# Shaping a minibinder against Imm1

The surface this binder covers on Imm1, an immunity protein from Actinomycetes, is built from strands and loops, and it mixes aromatic, polar and charged side chains.

Target sequence: MTARTSDLLRSNDIDVRQLTPDVDLVDAIRQLSQDPELGCPWSWTLSSLRDDLPWYEQPALSVGVRDAETGALAWQDQPPMVPANGTNTEPVDYWLGGLHHTPMDAHTELPMELVLRAVAEYVRTGERPACVEWIAAR

Our starting point is a helical minibinder of 87 residues: SKEERLEELAERFLEEVERIDPKNKKMYKEAKEFLEKVIEPFREGKIADFRVLSNKFDRFAKELRKKYGEKIDELERIFEEIEEVFQ

Predicted starting complex, target first:
């Protein structure tokens, strides 16, 4: 992982439209999930800003990494959406950019491979990942 | 009442947006529309919807600070008071 990519992952928000070709966000997140020195679960808000929407209507993808087997997803929209098959029954602790304590809601944790597929889809499309079945948050 | 408090804070929020940049009509219009979306979740008891809107304000405020610097300090303070109404 390059120093530039490592610095990006310490940001709270990542605009996927501004990723340069030398940054592979999916691979970087996968490497973090496999890092025994991660210390705590990390999260990010991924955005793909739309010119046809005002700032308060912009959707975003919350992404979390706990370990090689478990991560998290949430869809920041109105209504907010969570995975139908998310496994946690209570909010769980995550840290935005590895620094700011920001829990992920109930029903957001998923197998890490599905989390990575969703991130890959979002980077490519800027749309809510279709590989996840979404329901309204409770 | 909490609703009266929220309405007072919304008026102060819009006054502050106008003070920051009176020529930016788009920002004022969007702030007004945003506040209408804040009040609806309060009336319906939808705390999750408010948290999403609050996160969006935080990201917006970071962009405003790049352009206006410390002029947005009072706007952020007013929004913190709005958040307290929802507690």
């Amino acid at each position: 992982m390059t120093a530039r990519t490592s610095d990006l992952l310490r940001s709270n928000d990542i605009d996927v439209r501004q990723l340069t070709p030398d940054v592979d966000l999916v691979d970087a997140i996968r490497q973090l999930s496999q890092d025994p020195e991660l210390g705590c679960p990390w999260s990010w808000t991924l955005s793909s800003l739309r010119d046809d929407l005002p700032w308060y209507e912009q959707p975003a993808l919350s992404v979390g990494v706990r370990d090689a087997e478990t991560g998290a997803l949430a869809w920041q929209d109105q209504p907010p959406m969570v995975p139908a098959n998310g496994t946690n029954t209570e909010p769980v602790d995550y840290w935005l950019g590895g620094l700011h304590h920001t829990p992920m809601d109930a029903h957001t944790e998923l197998p890490m491979e599905l989390v990575l597929r969703a991130v890959a889809e979002y980077v490519r499309t800027g749309e809510r990942p279709a590989c996840v079945e979404w329901i309204a948050a409770r | 009442s909490k609703e009266e408090r929220l309405e007072e804070l919304a008026e102060r929020f819009l006054e502050e947006v106008e003070r920051i940049d009176p020529k930016n009509k788009k920002m004022y219009k969007e702030a007004k529309e945003f506040l209408e979306k804040v009040i609806e979740p309060f009336r319906e008891g939808k705390i999750a919807d408010f948290r999403v809107l609050s996160n969006k304000f935080d990201r917006f405020a970071k962009e405003l600070r790049k352009k206006y610097g410390e002029k947005i300090d009072e706007l952020e303070r007013i929004f913190e008071e709005i958040e307290e109404v929802f507690q």

Every structure and outcome here comes from computational prediction, so real binding may differ. Each variant makes one substitution in the binder and is compared with the running best.

## D49G

Problem: Binder Asp49 sits in helix 3, with no contacts to assign because the starting design has no reliable placement on Imm1. Is it true that D49G leaves binding unaffected?

Solution: No, predicted binding rises greatly, and this variant becomes the running best. Gly49 only grazes target Pro80, so the benefit probably comes from removing an obstructive or unfavorably charged side chain.

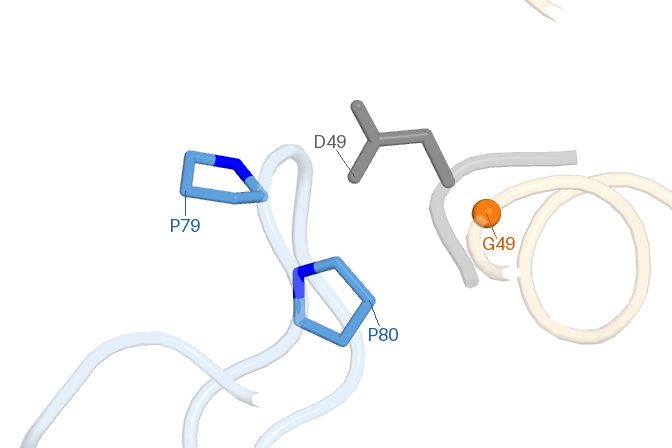
D49G near target Pro79 and Pro80, with the old side chain gray, the new residue orange and target residues blue. These views use one predicted model apiece and draw its polar contacts as dashes; the text counts only contacts that most of the models share.

## F57G

Problem: Binder Phe57, in helix 3, rests against target Trp55. If we introduce F57G, should we expect improvement?

Solution: No, expect a steep decline, with no dependable docking. Glycine removes the aromatic contact and may also loosen the helix.

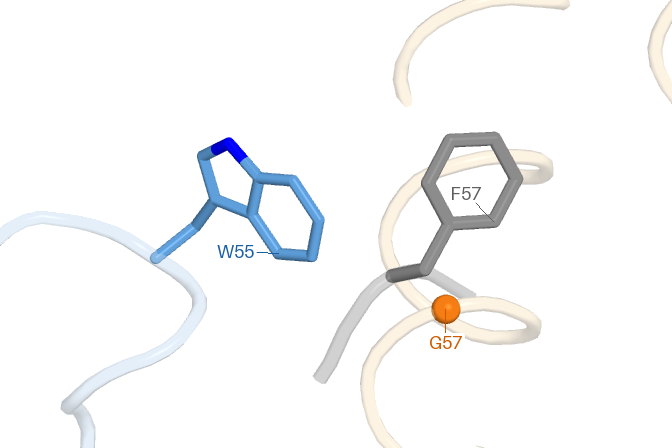
F57G beside target Trp55.

## E33F

Problem: Binder Glu33, in helix 2, lies against target Tyr56 and hydrogen-bonds to it. Is binding lower or higher after E33F?

Solution: Much lower, the prediction says, and the binder's placement becomes uncertain. A large, rigid ring may not fit beside the tyrosine.

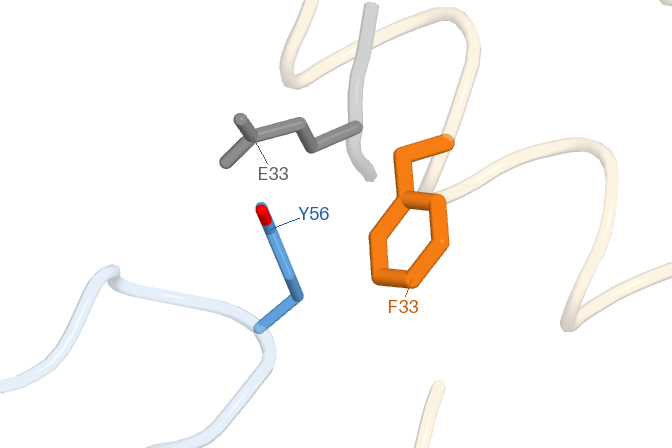
E33F beside target Tyr56.

## N55T

Problem: Binder Asn55, in helix 3, touches and hydrogen-bonds to target Gln76. Does N55T improve, impair or maintain binding?

Solution: It is predicted to impair binding severely, leaving no convincing complex. Threonine's shorter reach and branched shape plausibly suit neither the hydrogen bond nor the helix.

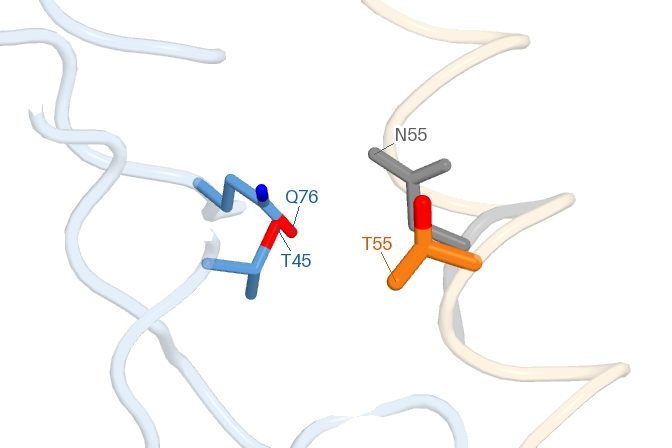
N55T with target Thr45 and Gln76.

## R59P

Problem: Binder Arg59, in helix 3, forms a salt bridge with target Asp13. Does R59P give Imm1 a stronger partner than the running best?

Solution: No, a far weaker one is predicted, without a settled position. Proline cannot pair with the aspartate and probably disrupts the helix.

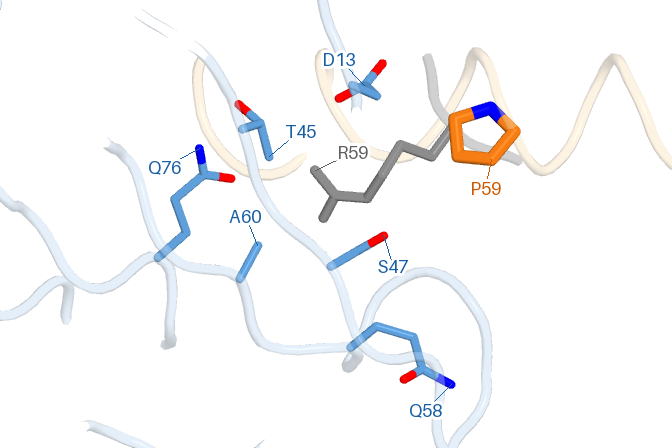
R59P with target residues including Asp13, Gln58 and Gln76.

## V52R

Problem: Binder Val52, in helix 3, nestles against target Gln76, Asp77 and Pro80. Would V52R leave binding unchanged?

Solution: No, predicted binding drops sharply, and no reliable arrangement emerges. Long, charged arginine likely overfills a space suited to valine.

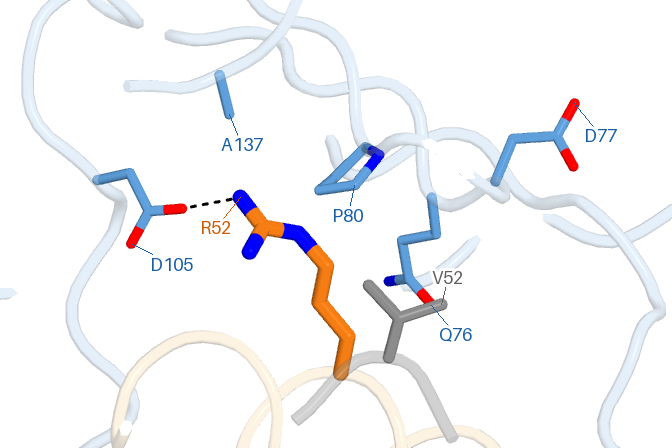
V52R with target residues including Gln76, Asp77 and Pro80.

## L53I

Problem: Binder Leu53, in helix 3, contacts target Gln78. Should we expect L53I to improve the binder?

Solution: No, expect a large decline and uncertain docking. The two side chains are isomers, so branching closer to the backbone may be what upsets the packing.

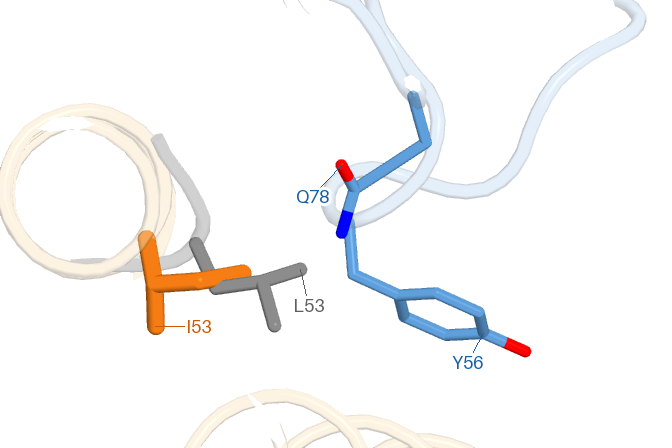
L53I with target Tyr56 and Gln78.

## F34L

Problem: Binder Phe34, in helix 2, presses against target Trp55 and Tyr56. Does F34L make binding lower or higher?

Solution: Predicted binding is far lower, with no trustworthy placement. Leucine stays hydrophobic but lacks the flat face these rings seem to prefer.

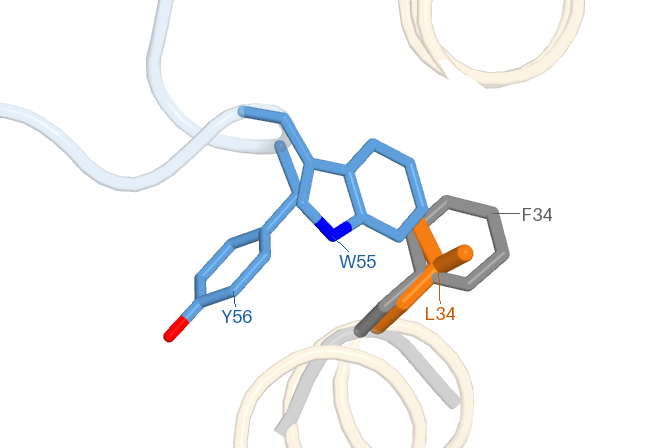
F34L laid onto the earlier design's pose, with target Trp55 and Tyr56.

## E30I

Problem: Binder Glu30, in helix 2, lies along target Pro54, Trp55 and Tyr56. What is your estimate: does E30I improve, impair or maintain binding?

Solution: Heavy impairment is expected, and the complex is no longer well defined. This site may need glutamate's reach and polar tip. The running best still carries only D49G.

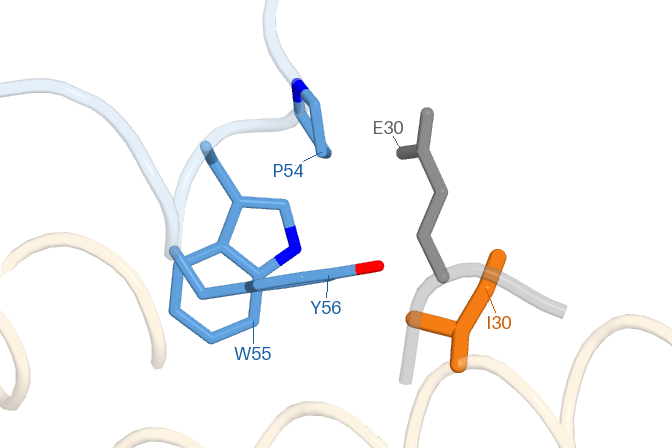
E30I with target Pro54, Trp55 and Tyr56.

## F60R

Problem: Binder Phe60, in helix 3, leans on target Trp55. Can you work out whether F60R gives Imm1 a stronger partner?

Solution: Yes, a stronger partner is predicted, and F60R is carried forward. Arg60 keeps the tryptophan contact. Binder Lys37 gains packing and a salt bridge with target Glu57, and the backbone of binder Gly49 hydrogen-bonds to target Gln78, while binder Lys56 loses its hydrogen bond to the backbone of target Tyr56. Added positive charge may suit this acidic neighborhood.

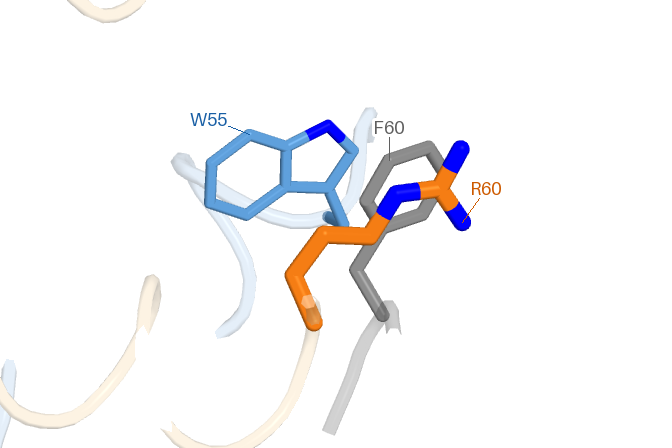
F60R beside target Trp55.

## K62N

Problem: Binder Lys62, in helix 3, makes a salt bridge with target Asp13. Is it true that K62N leaves binding unaffected?

Solution: Yes, predicted binding is essentially unaffected, and the running best stays. Asn62 makes no lasting target contact, which suggests that this bridge is dispensable.

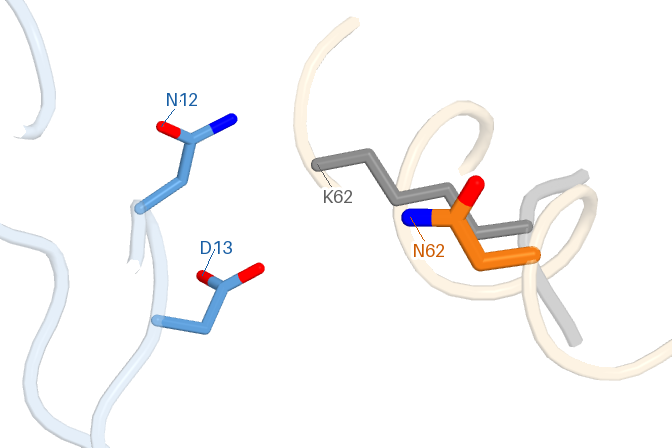
K62N with target Asn12 and Asp13.

## A48Y

Problem: Binder Ala48, in helix 3, just brushes target Pro80, Asp105, Ala137 and Arg138. If we introduce A48Y, should the binder improve?

Solution: No, expect a decline. Tyr48 settles against target Arg138, but the backbone hydrogen bond from binder Gly49 to target Gln78 disappears. The larger ring may nudge this end of the helix away.

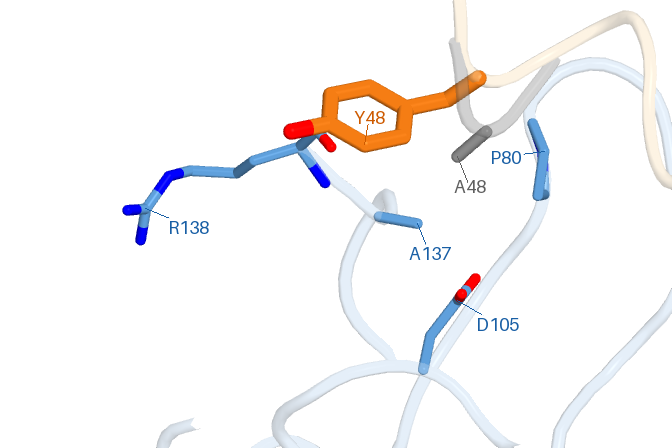
A48Y with target Pro80, Asp105, Ala137 and Arg138.

## F34M

Problem: Binder Phe34 still rests on target Trp55 and Tyr56. Is binding lower or higher after F34M?

Solution: Far lower, by prediction, although Met34 touches both rings. Binder Lys56 regains its hydrogen bond to the backbone of target Tyr56, but binder Lys37 stops packing against target Glu57, and binder Lys62 loses its bridge to target Asp13. Taken with F34L, this suggests that aromatic shape matters beyond hydrophobicity.

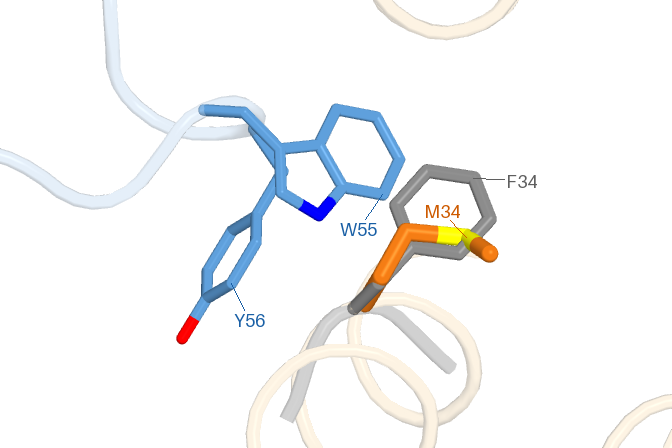
F34M with target Trp55 and Tyr56.

## E33I

Problem: Binder Glu33 meets target Tyr56 through packing and a hydrogen bond. Would you estimate that E33I improves, impairs or maintains binding?

Solution: It is expected to maintain binding, and is not adopted. Ile33 keeps the packing without the hydrogen bond. Binder Asn55 and Lys56 gain hydrogen bonds to target Gln76 and the target Tyr56 backbone, respectively, while binder Lys37 lets go of target Glu57 and binder Gly49 loses its bond to target Gln78. These shifts may roughly cancel.

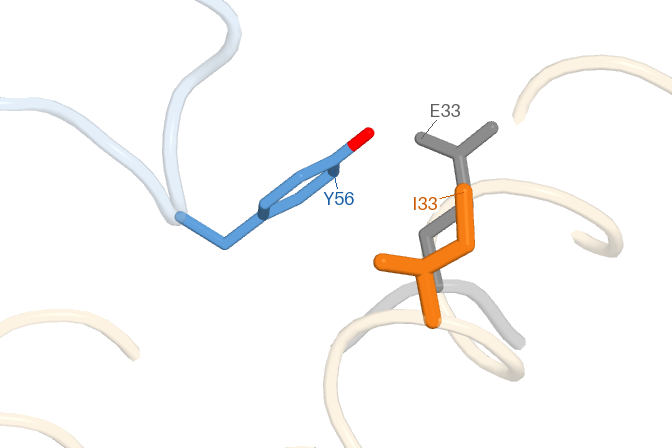
E33I beside target Tyr56.

## K56N

Problem: Binder Lys56, in helix 3, lies across target Trp55 and Tyr56 and hydrogen-bonds to the backbone of target Gln58. Does K56N give Imm1 a stronger partner than the running best?

Solution: Yes, a much stronger one is predicted, and it becomes the running best. Asn56 keeps both ring contacts and hydrogen-bonds to the backbone of target Tyr56 instead. Target Gln76 now hydrogen-bonds to binder Asn55 rather than binder Arg59, whose packing moves from target Asp13 to target Leu49. Binder Gly49 loses its bond to target Gln78. A compact amide probably fits this loop more snugly than lysine.

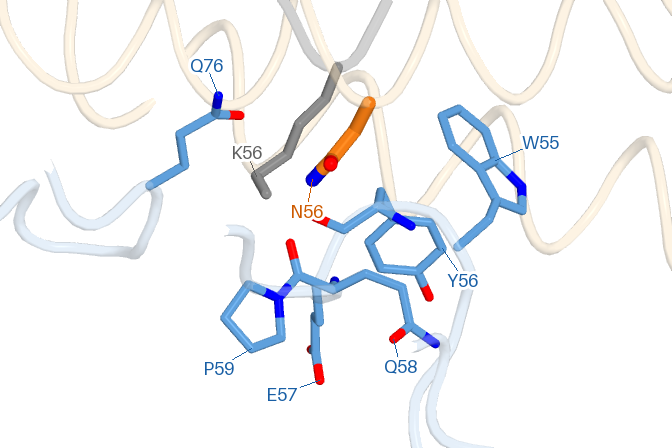
K56N with target residues including Trp55, Tyr56 and Gln58.

## E33I alongside K56N

Problem: With binder Asn56 in place, binder Glu33 still touches and hydrogen-bonds to target Tyr56. Is it true that E33I leaves binding unaffected here?

Solution: Yes, computed binding is about the same, so the running best keeps Glu33. Ile33 stays against the tyrosine, while packing is lost between binder Lys37 and target Glu57, and between binder Asn55 and target Gln76. The glutamate's hydrogen bond again appears optional.

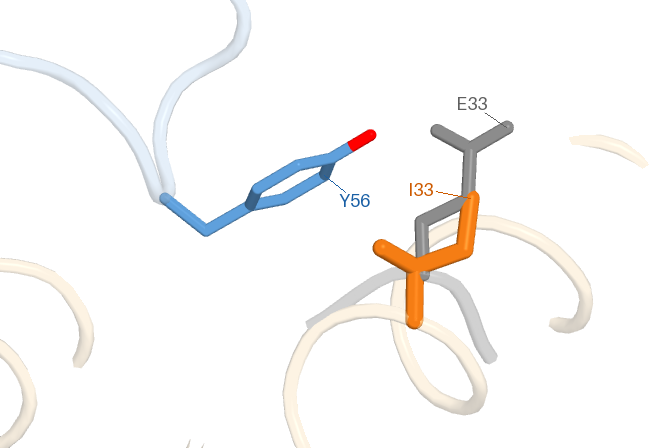
E33I next to target Tyr56.

## N56H

Problem: Binder Asn56 contacts target Trp55 and Tyr56 and hydrogen-bonds to the latter's backbone. If we introduce N56H, should we expect improvement?

Solution: No, expect a large decline. His56 keeps those interactions, adding contact with target Glu57 and a hydrogen bond to the backbone of target Gln58. However, binder Phe57 comes off target Trp55, and binder Arg59 off target Leu49. The bulkier ring may gain its contacts at its neighbors' expense.

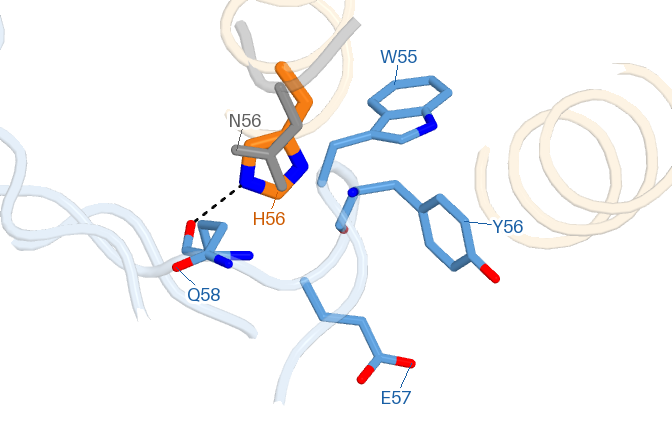
N56H with target Trp55, Tyr56, Glu57 and Gln58.

## The overall best: D49G+F60R+K56N

This design is predicted to bind far better than the start, with a well-defined interface.

Final sequence: SKEERLEELAERFLEEVERIDPKNKKMYKEAKEFLEKVIEPFREGKIAGFRVLSNNFDRRAKELRKKYGEKIDELERIFEEIEEVFQ

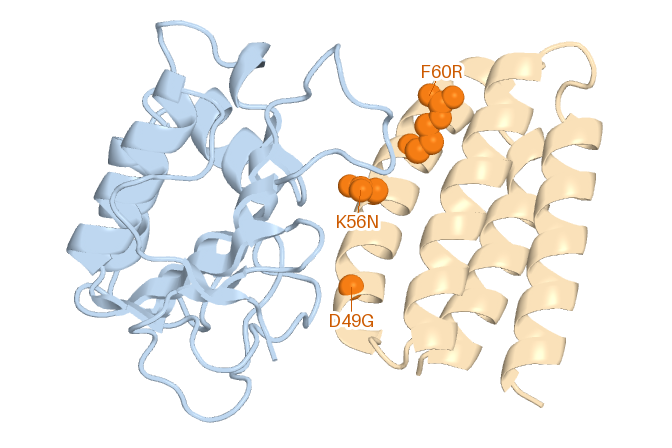
The whole final complex, with Imm1 pale blue, the binder pale orange and D49G+F60R+K56N as orange spheres.

## What Imm1 wants from a binder

The predictions favor surrounding target Trp55 and Tyr56 from helices 2 and 3. On the binder, that means aromatic rings at 34 and 57, a compact amide at 56, arginine over phenylalanine at 60, and Glu30, which hydrogen-bonds to the tryptophan in the final complex.

Around target Gln76 to Pro80, they favor binder Gly49, small hydrophobic Val52, Leu53 and hydrogen-bonding Asn55. Positive charges complete the interface: binder Lys37, Arg51 and Arg59 pair with target Glu57, Asp105 and Asp13, respectively, though no variant isolates the worth of these bridges.

Binder position 33 tolerates isoleucine, and 62 tolerates asparagine. The predictions disfavor bulky rings at 33, 48 and 56, aspartate at 49, arginine at 52, branching next to the backbone at 30, 53 and 55, proline at 59, and loss of the ring at 34 or 57.